# Swapping side chains on a minibinder for a Microcella DUF559 protein

The surface this binder covers is a beta strand and the helices around it, on a DUF559 domain-containing protein from Microcella. It mixes exposed backbone, small hydrophobic patches and several arginines. The binder, 76 residues long, meets it with strands, a loop and a helix.

Target sequence: MPPRAPRNRLVADPVDAIATLRSCAPRELYLASLESVLHRSPGLRQDLVAGGHRIVPGLVDGTCESGTETLFRLRMHGRLPSLRPQVRIPGVGSVDFLIAERLVVEIDGESFHDTESTFENDRRRDAELSRRGFRVLRFSYRQVMEHWSIVEAAVLAALQRGDHR

Starting binder sequence: MKYKLIVTIQKLKVPDIGDDFNVFSVEVQIINEDNGKIVVSLAVADKVKKGDKKKLKEKVNKKIEKGLLIFEEVLK

Structure prediction before any mutation:
């Protein structure tokens, strides 16, 4: 067994880190980081509020699991008929987003997460979603982070097709 | 029992992608013709350099294959 982890790893206080981002970082990065802390550490909610951070139901409320999901919600805010993150669907678990009645949006992890087991799980989930009448629109991590215009165009095209109803 | 495969390839207008690329979505639907129910519905977007016919075929076929793999799960 290797020796214990190196001592040079730093653990930053999340409340202090968020305060720094508020003053120094672009708004989206600040809001995504705030969302992440609210999601991962709900016990810090009161400290964040006391520090002057604004929790906004439906936009910054700790519901999104990842930075890519948070960016998707922030960038689509006010542009969709409805957008619900982390919707539980029987037989499937939680989907990343549900737009209106039937359009499920799933954002995959980075490309190295596309292992054999990840592919099998995605296929089972997509089959159950389809069986239940949902339409699935799937994006990669890189598309959301680096090619937003493609993501935006695809969502709008799906709405034009009526996939959400 | 009969199933119908519908593949819709839609060119997407993406102003900031530049003139060198086509952006498209591939929607794969499989419908049970006996009852009209959709049993597979998957849409995936991608881009391809204009004139690169080999890459276009490869990317479209890969997305269709994803829909067919979902269909295999449906048939279990």
């Amino acid at each position: 067994m290797p020796p214990r982890a190196p001592r040079n790893r730093l653990v930053a206080d999340p409340v202090d880190a968020i305060a720094t981002l508020r003053s120094c970082a672009p708004r989206e990065l600040y809001l995504a980081s705030l969302e992440s802390v609210l999601h991962r550490s709900p016990g810090l909610r009161q400290d964040l509020v006391a520090g002057g951070h604004r929790i906004v139901p439906g936009l910054v409320d700790g519901t999104c699991e990842s930075g890519t999901e948070t960016l998707f919600r922030l960038r689509m805010h006010g542009r969709l008929p409805s957008l619900r993150p982390q919707v539980r669907i029987p037989g499937v678990g939680s989907v990343d987003f549900l737009i209106a009645e039937r359009l499920v949006v799933e954002i995959d992890g980075e490309s190295f997460h596309d292992t054999e087991s990840t592919f099998e799980n995605d296929r089972r989930r997509d089959a159950e979603l389809s069986r239940r009448g949902f339409r699935v629109l799937r994006f990669s991590y890189r598309q959301v982070m680096e090619h937003w215009s493609i993501v935006e165009a695809a969502v709008l095209a799906a709405l034009q097709r009526g996939d959400h109803r | 029992m009969k199933y119908k495969l519908i593949v819709t390839i839609q060119k997407l207008k993406v102003p900031d992608i530049g003139d060198d690329f086509n952006v498209f979505s591939v929607e794969v639907q499989i419908i049970n013709e006996d009852n009209g129910k959709i049993v597979v519905s998957l849409a995936v977007a991608d881009k391809v350099k204009k004139g690169d016919k080999k890459k276009l075929k490869e990317k479209v076929n890969k997305k269709i294959e994803k829909g067919l793999l979902i269909f295999e799960e449906v048939l279990k």

All structures and binding changes here are computed predictions, not observations. Every swap is made in the binder, starting from the best design so far.

## Design 1: L12M

Is L12M predicted to hurt binding?

Result: Yes, badly. The binder's loop residue L12 rests against the target's A153 and A154, but with methionine the model cannot place the binder reliably. Branched leucine may fit this shallow patch better than a longer, more flexible chain. L12 stays.

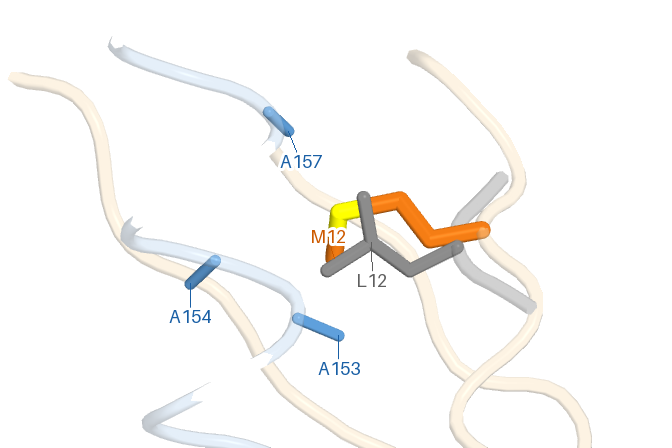
L12M laid onto the earlier design's pose, with the old side chain gray, the new one orange and target residues A153, A154 and A157 blue. Each close-up shows one of several predicted models, with close polar atoms joined by dashes; the text follows the consensus of the predictions, so the two can differ.

## Design 2: D34E

Is the D34E variant predicted to be the better binder?

Result: No, it is predicted comparable. Neither acid at this loop position keeps contact with the target, and the charge is unchanged. Elsewhere, the binder's A43 gains contact with the target's L137, to no evident benefit. The swap is not kept.

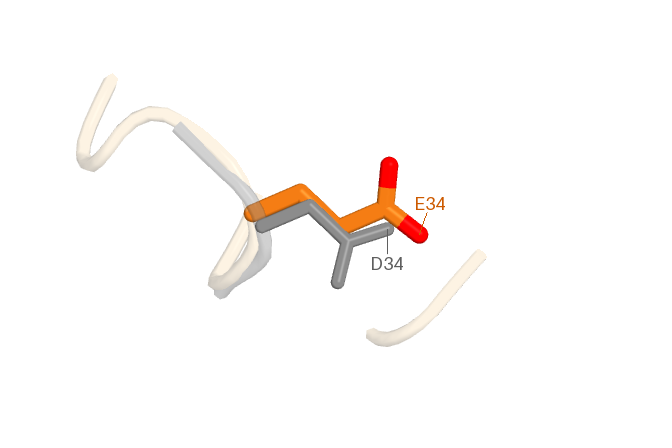
D34E, with no target residue near enough to draw.

## Design 3: Q10I

Would Q10I be expected to disrupt binding?

Result: Yes, severely. Q10, on the binder's first strand, hydrogen-bonds to the target's R161. Isoleucine's side chain cannot make that bond, which may be why no dependable binding arrangement emerges. Q10 remains.

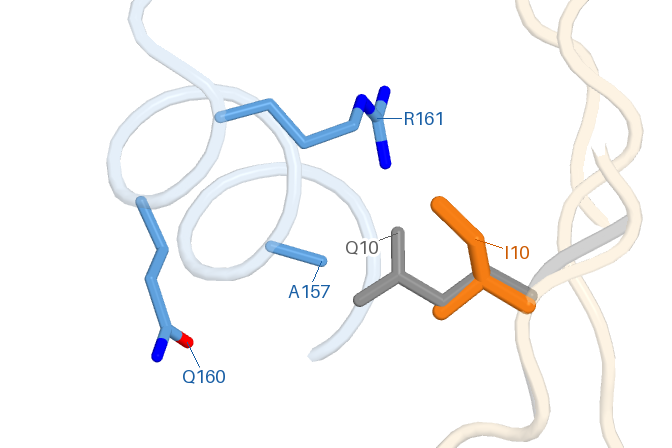
Q10I beside target residues A157, Q160 and R161.

## Design 4: L42Q

Would L42Q be a step backward in predicted binding?

Result: No, a step forward. On the binder's third strand, L42 touches the target's V136 and R138. Glutamine keeps only V136, and the binder's S41 loses a backbone hydrogen bond to the target's S130. These losses do not explain the gain, though a neutral polar group may suit the charged surroundings. L42Q is carried forward.

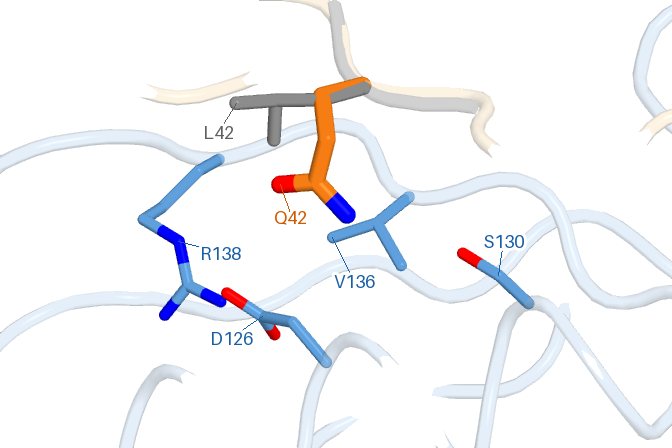
L42Q among target residues D126, S130, V136 and R138.

## Design 5: Q10V

Where does Q10V land relative to the best design so far?

Result: Below it in predicted binding. Valine only grazes the target's R161, to which glutamine hydrogen-bonds. Both hydrophobic replacements fare worse, suggesting that a polar partner for this arginine matters. The swap is dropped.

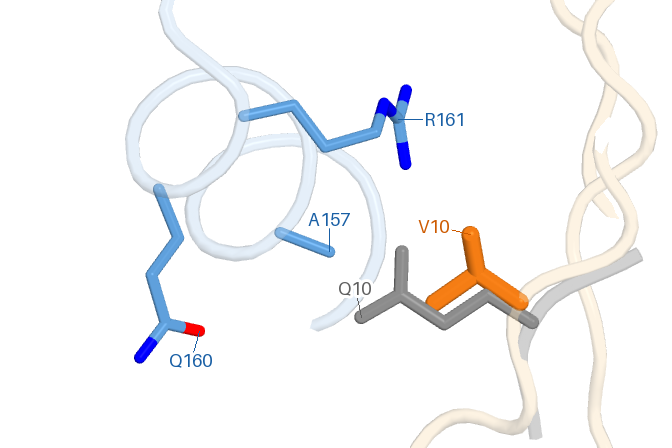
Q10V near target residues A157, Q160 and R161.

## Design 6: Q42K

Does Q42K hurt the binder's predicted binding?

Result: Yes, it does. Lysine gives up glutamine's contact with the target's V136 and forms a salt bridge with D126, but it also brings positive charge against the target's R138. Repulsion and the lost contact plausibly outweigh the new attraction. Q42 stays.

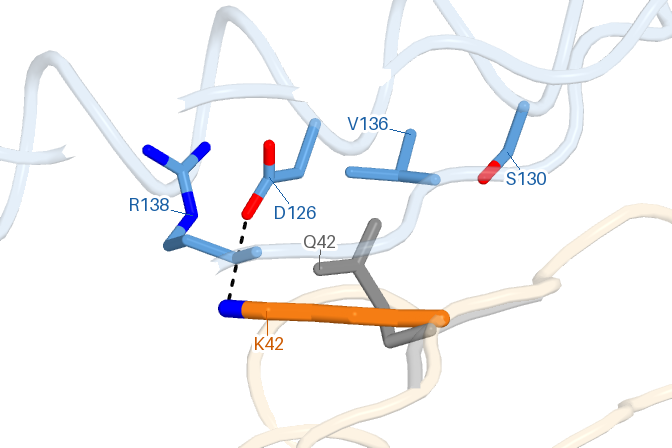
Q42K with target residues D126, S130, V136 and R138.

## Design 7: E27L

Is the E27L variant predicted to bind better?

Result: Yes, far better. E27, on the binder's second strand, forms a salt bridge with the target's R161 but sits close to the target's negative D163. Leucine still lies against R161 while shedding both charge interactions. Relief from repulsion, and from the cost of stripping water off a charge, may be worth more than the bridge. E27L joins L42Q in the best design so far.

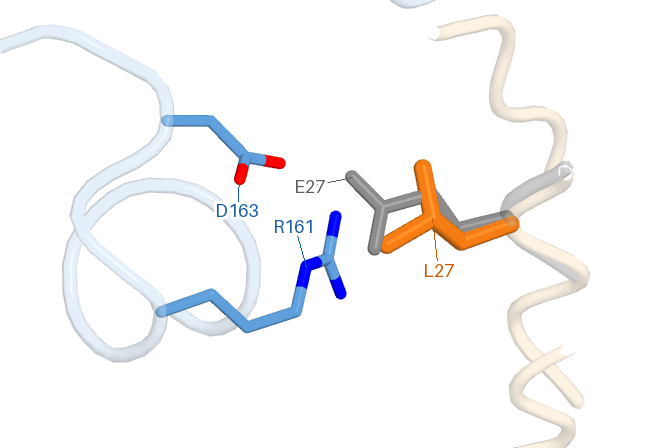
E27L next to target residues R161 and D163.

## Design 8: I38Y

Would I38Y disrupt binding in the model?

Result: Yes, greatly. I38, on the binder's third strand, just brushes the target's R135, whereas tyrosine presses against it. The added contact does not account for the decline; perhaps the large ring is awkward to accommodate. I38 is retained.

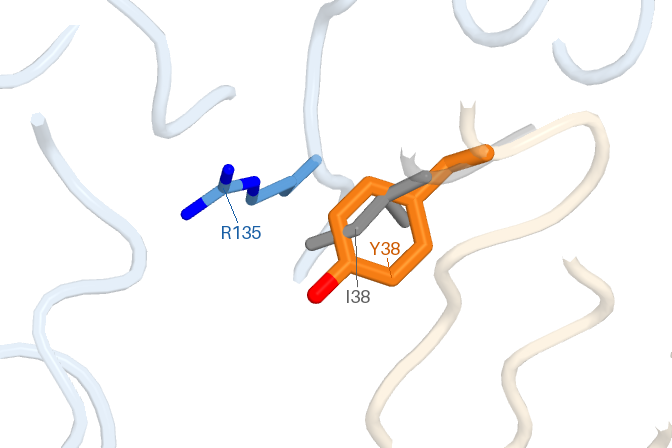
I38Y beside target residue R135.

## Design 9: L12P

Would L12P be a predicted step backward?

Result: Yes, a large one. Leucine covers the target's A153 and A154, while the proline variant has no trustworthy placement. Proline has less reach and restricts the backbone, so it may both uncover the patch and reshape the loop. It is discarded.

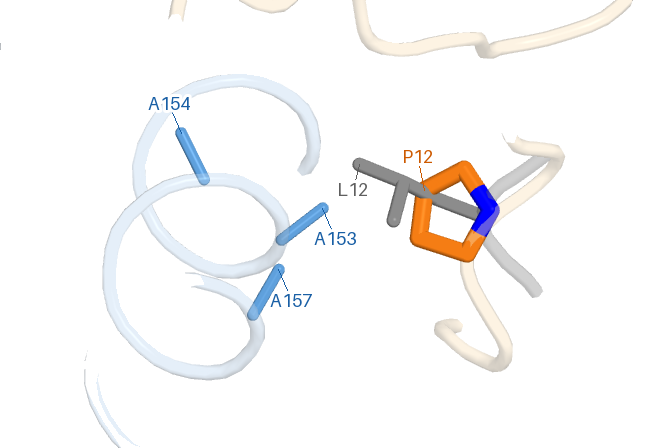
L12P near target residues A153, A154 and A157.

## Design 10: K47I

Where does K47I fall against the best design so far?

Result: On par in predicted binding. K47, on the binder's third strand, leans on the target's I150, which isoleucine scarcely reaches. This contact appears to contribute little, and K47 stays.

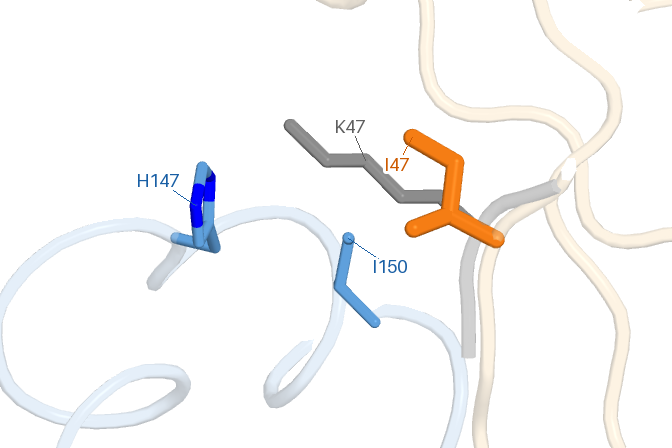
K47I with target residues H147 and I150.

## Design 11: Q42L

Is Q42L expected to hurt binding?

Result: Yes, sharply. Restoring leucine, now alongside the binder's L27, preserves the contact with the target's V136, so contacts alone do not explain the drop. Glutamine has outperformed both leucine and lysine, which suggests a preference for polarity without positive charge. Q42 is kept.

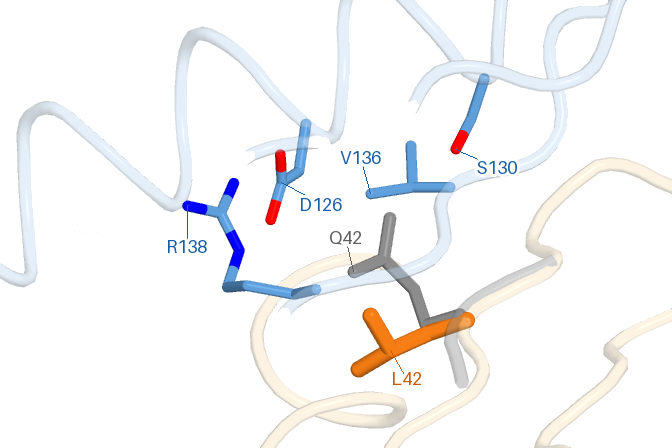
Q42L amid target residues D126, S130, V136 and R138.

## Design 12: L12F

Is L12F predicted to make the better binder?

Result: No, it is predicted worse. Phenylalanine keeps the target's A153 and A154 and extends to A157. Meanwhile the binder's I17 gains contact with the target's H147, and the binder's V14 loses the target's I150. The ring may shift the loop, consistent with a site sensitive to shape. Leucine remains.

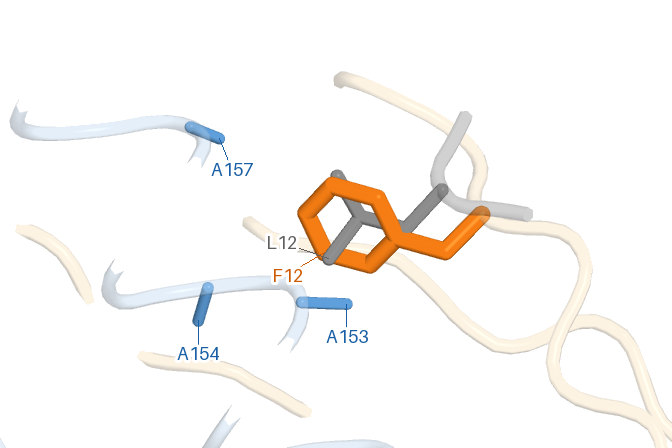
L12F against target residues A153, A154 and A157.

## Design 13: V26I

Would V26I be expected to disrupt binding?

Result: No, it enhances predicted binding. Neither residue at this second-strand position has lasting contact with the target. However, the binder's S25 gains a hydrogen bond to the target's R161, and the binder's E73 gains a salt bridge with the target's R123. The extra methyl group may act indirectly, by adjusting the binder's own packing. V26I is carried forward with L42Q and E27L.

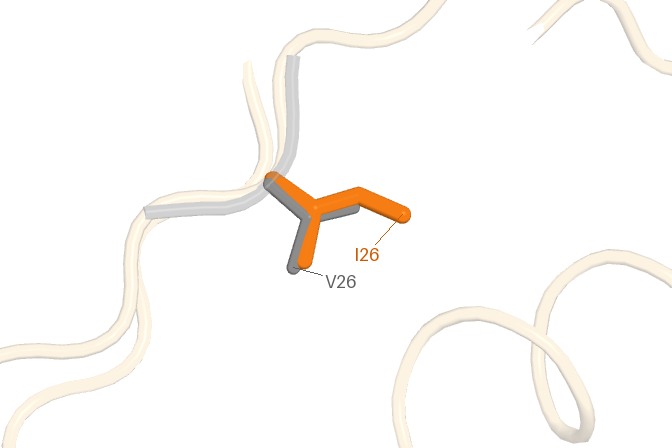
V26I, with no target residue within drawing range.

## Design 14: I38V

Would I38V set predicted binding back?

Result: No, it is more like standing still. Valine, like isoleucine, only skims the target's R135. This position seems to accept either compact branched side chain more readily than tyrosine. The swap is not adopted.

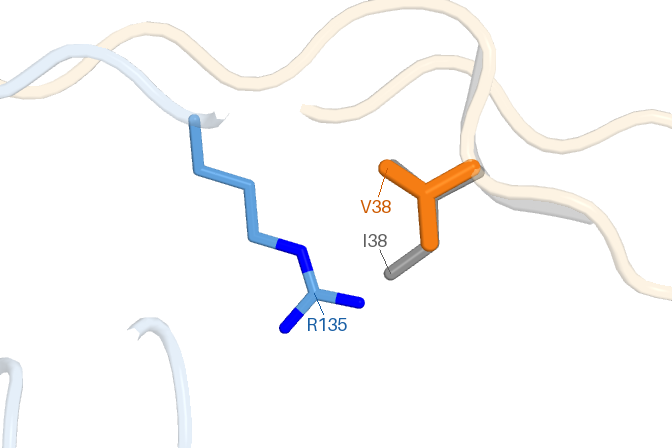
I38V near target residue R135.

## Design 15: A43P

Where does A43P land relative to the best design so far?

Result: Far below it in predicted binding. The backbone of the binder's A43 hydrogen-bonds to the backbone of the target's V136 and R138, pairing the two proteins' strands. Proline, which lacks an amide hydrogen, still touches the target's L137 but loses these bonds.

The binder's S41 also loses its hold on the target's R135 and V136, and the binder's L12 leaves the target's A154. New contacts from the binder's A45 and K47, to the target's A154 and I150 respectively, do not compensate. Broken strand pairing is the likely cause, and A43 stays.

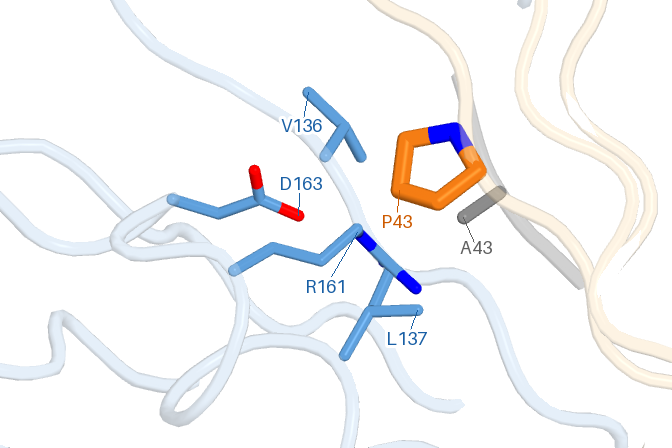
A43P with target residues V136, L137, R161 and D163.

## Design 16: A43E

Does A43E hurt binding in the model?

Result: No, predicted binding is essentially unchanged. Glutamate preserves the strand pairing and the contact with the target's L137. It adds a salt bridge with the target's R161 but approaches the target's D163, and these effects may cancel. The binder's Q10 also replaces its S25 as the hydrogen-bond partner of R161. The swap is not kept.

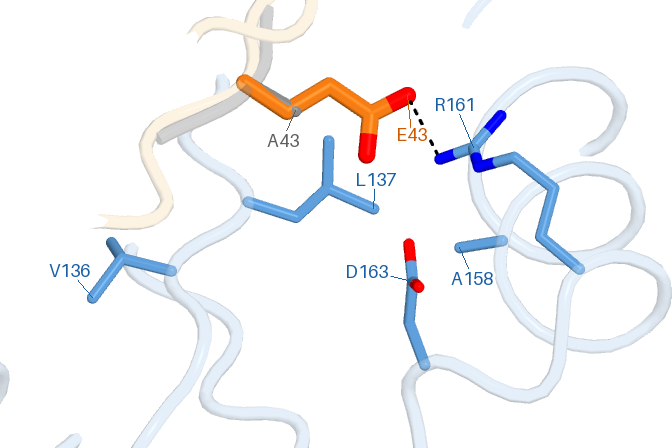
A43E among target residues V136, L137, A158, R161 and D163.

## Design 17: I17W

Is the I17W variant predicted to be the better binder?

Result: No, the prediction is comparable. The binder's loop residue I17 contacts the target's I150. Tryptophan keeps that contact, reaches the target's H147 and hydrogen-bonds to the target's S149, but the binder's D16 loses its own bond to S149. This looks like an even trade, and I17 stays.

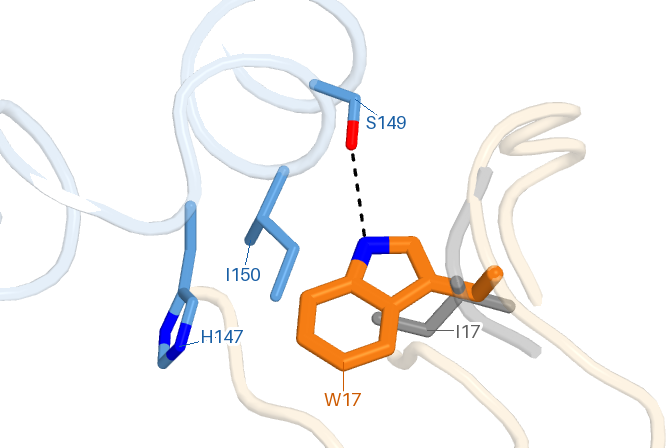
I17W beside target residues H147, S149 and I150.

## What this target wants from a binder

The best design overall is design 13, V26I/E27L/L42Q. It is predicted to bind far better than the start, with a confidently modelled interface.

Final binder sequence: MKYKLIVTIQKLKVPDIGDDFNVFSILVQIINEDNGKIVVSQAVADKVKKGDKKKLKEKVNKKIEKGLLIFEEVLK

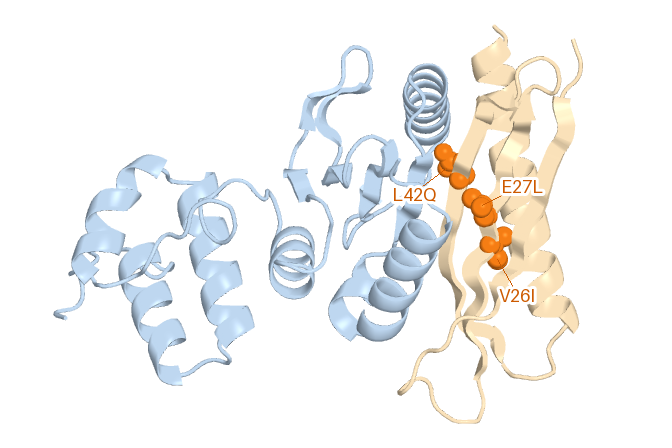
The whole final complex, with the target pale blue, the binder pale orange and the side chains that differ from the start as orange spheres.

The predictions favor intact backbone pairing between binder positions 41 and 43 and the target's V136 and R138. Position 43 accepts alanine or glutamate, but proline is to be avoided. At position 42, neutral polar glutamine is preferred to leucine or lysine.

On the target's A153 and A154, they favor leucine at binder position 12 over methionine, proline or phenylalanine. Near the target's R161, they favor leucine at 27 and hydrogen-bonding side chains: S25 supplies the bond in the final model, while hydrophobic swaps at Q10 fare worse in earlier designs. Acids that pair with R161 but approach D163 bring no predicted advantage.

Isoleucine is favored at binder position 26, apparently as indirect support, and position 38 is best kept compact. The binder's I17 and V23 cover the target's I150, and its helix residues L69, I70, E73 and V74 lie along the target's helix from F119 to R131, although no swap tests those helix positions. Throughout, the predictions favor good fit and compatible charge over simply adding contacts.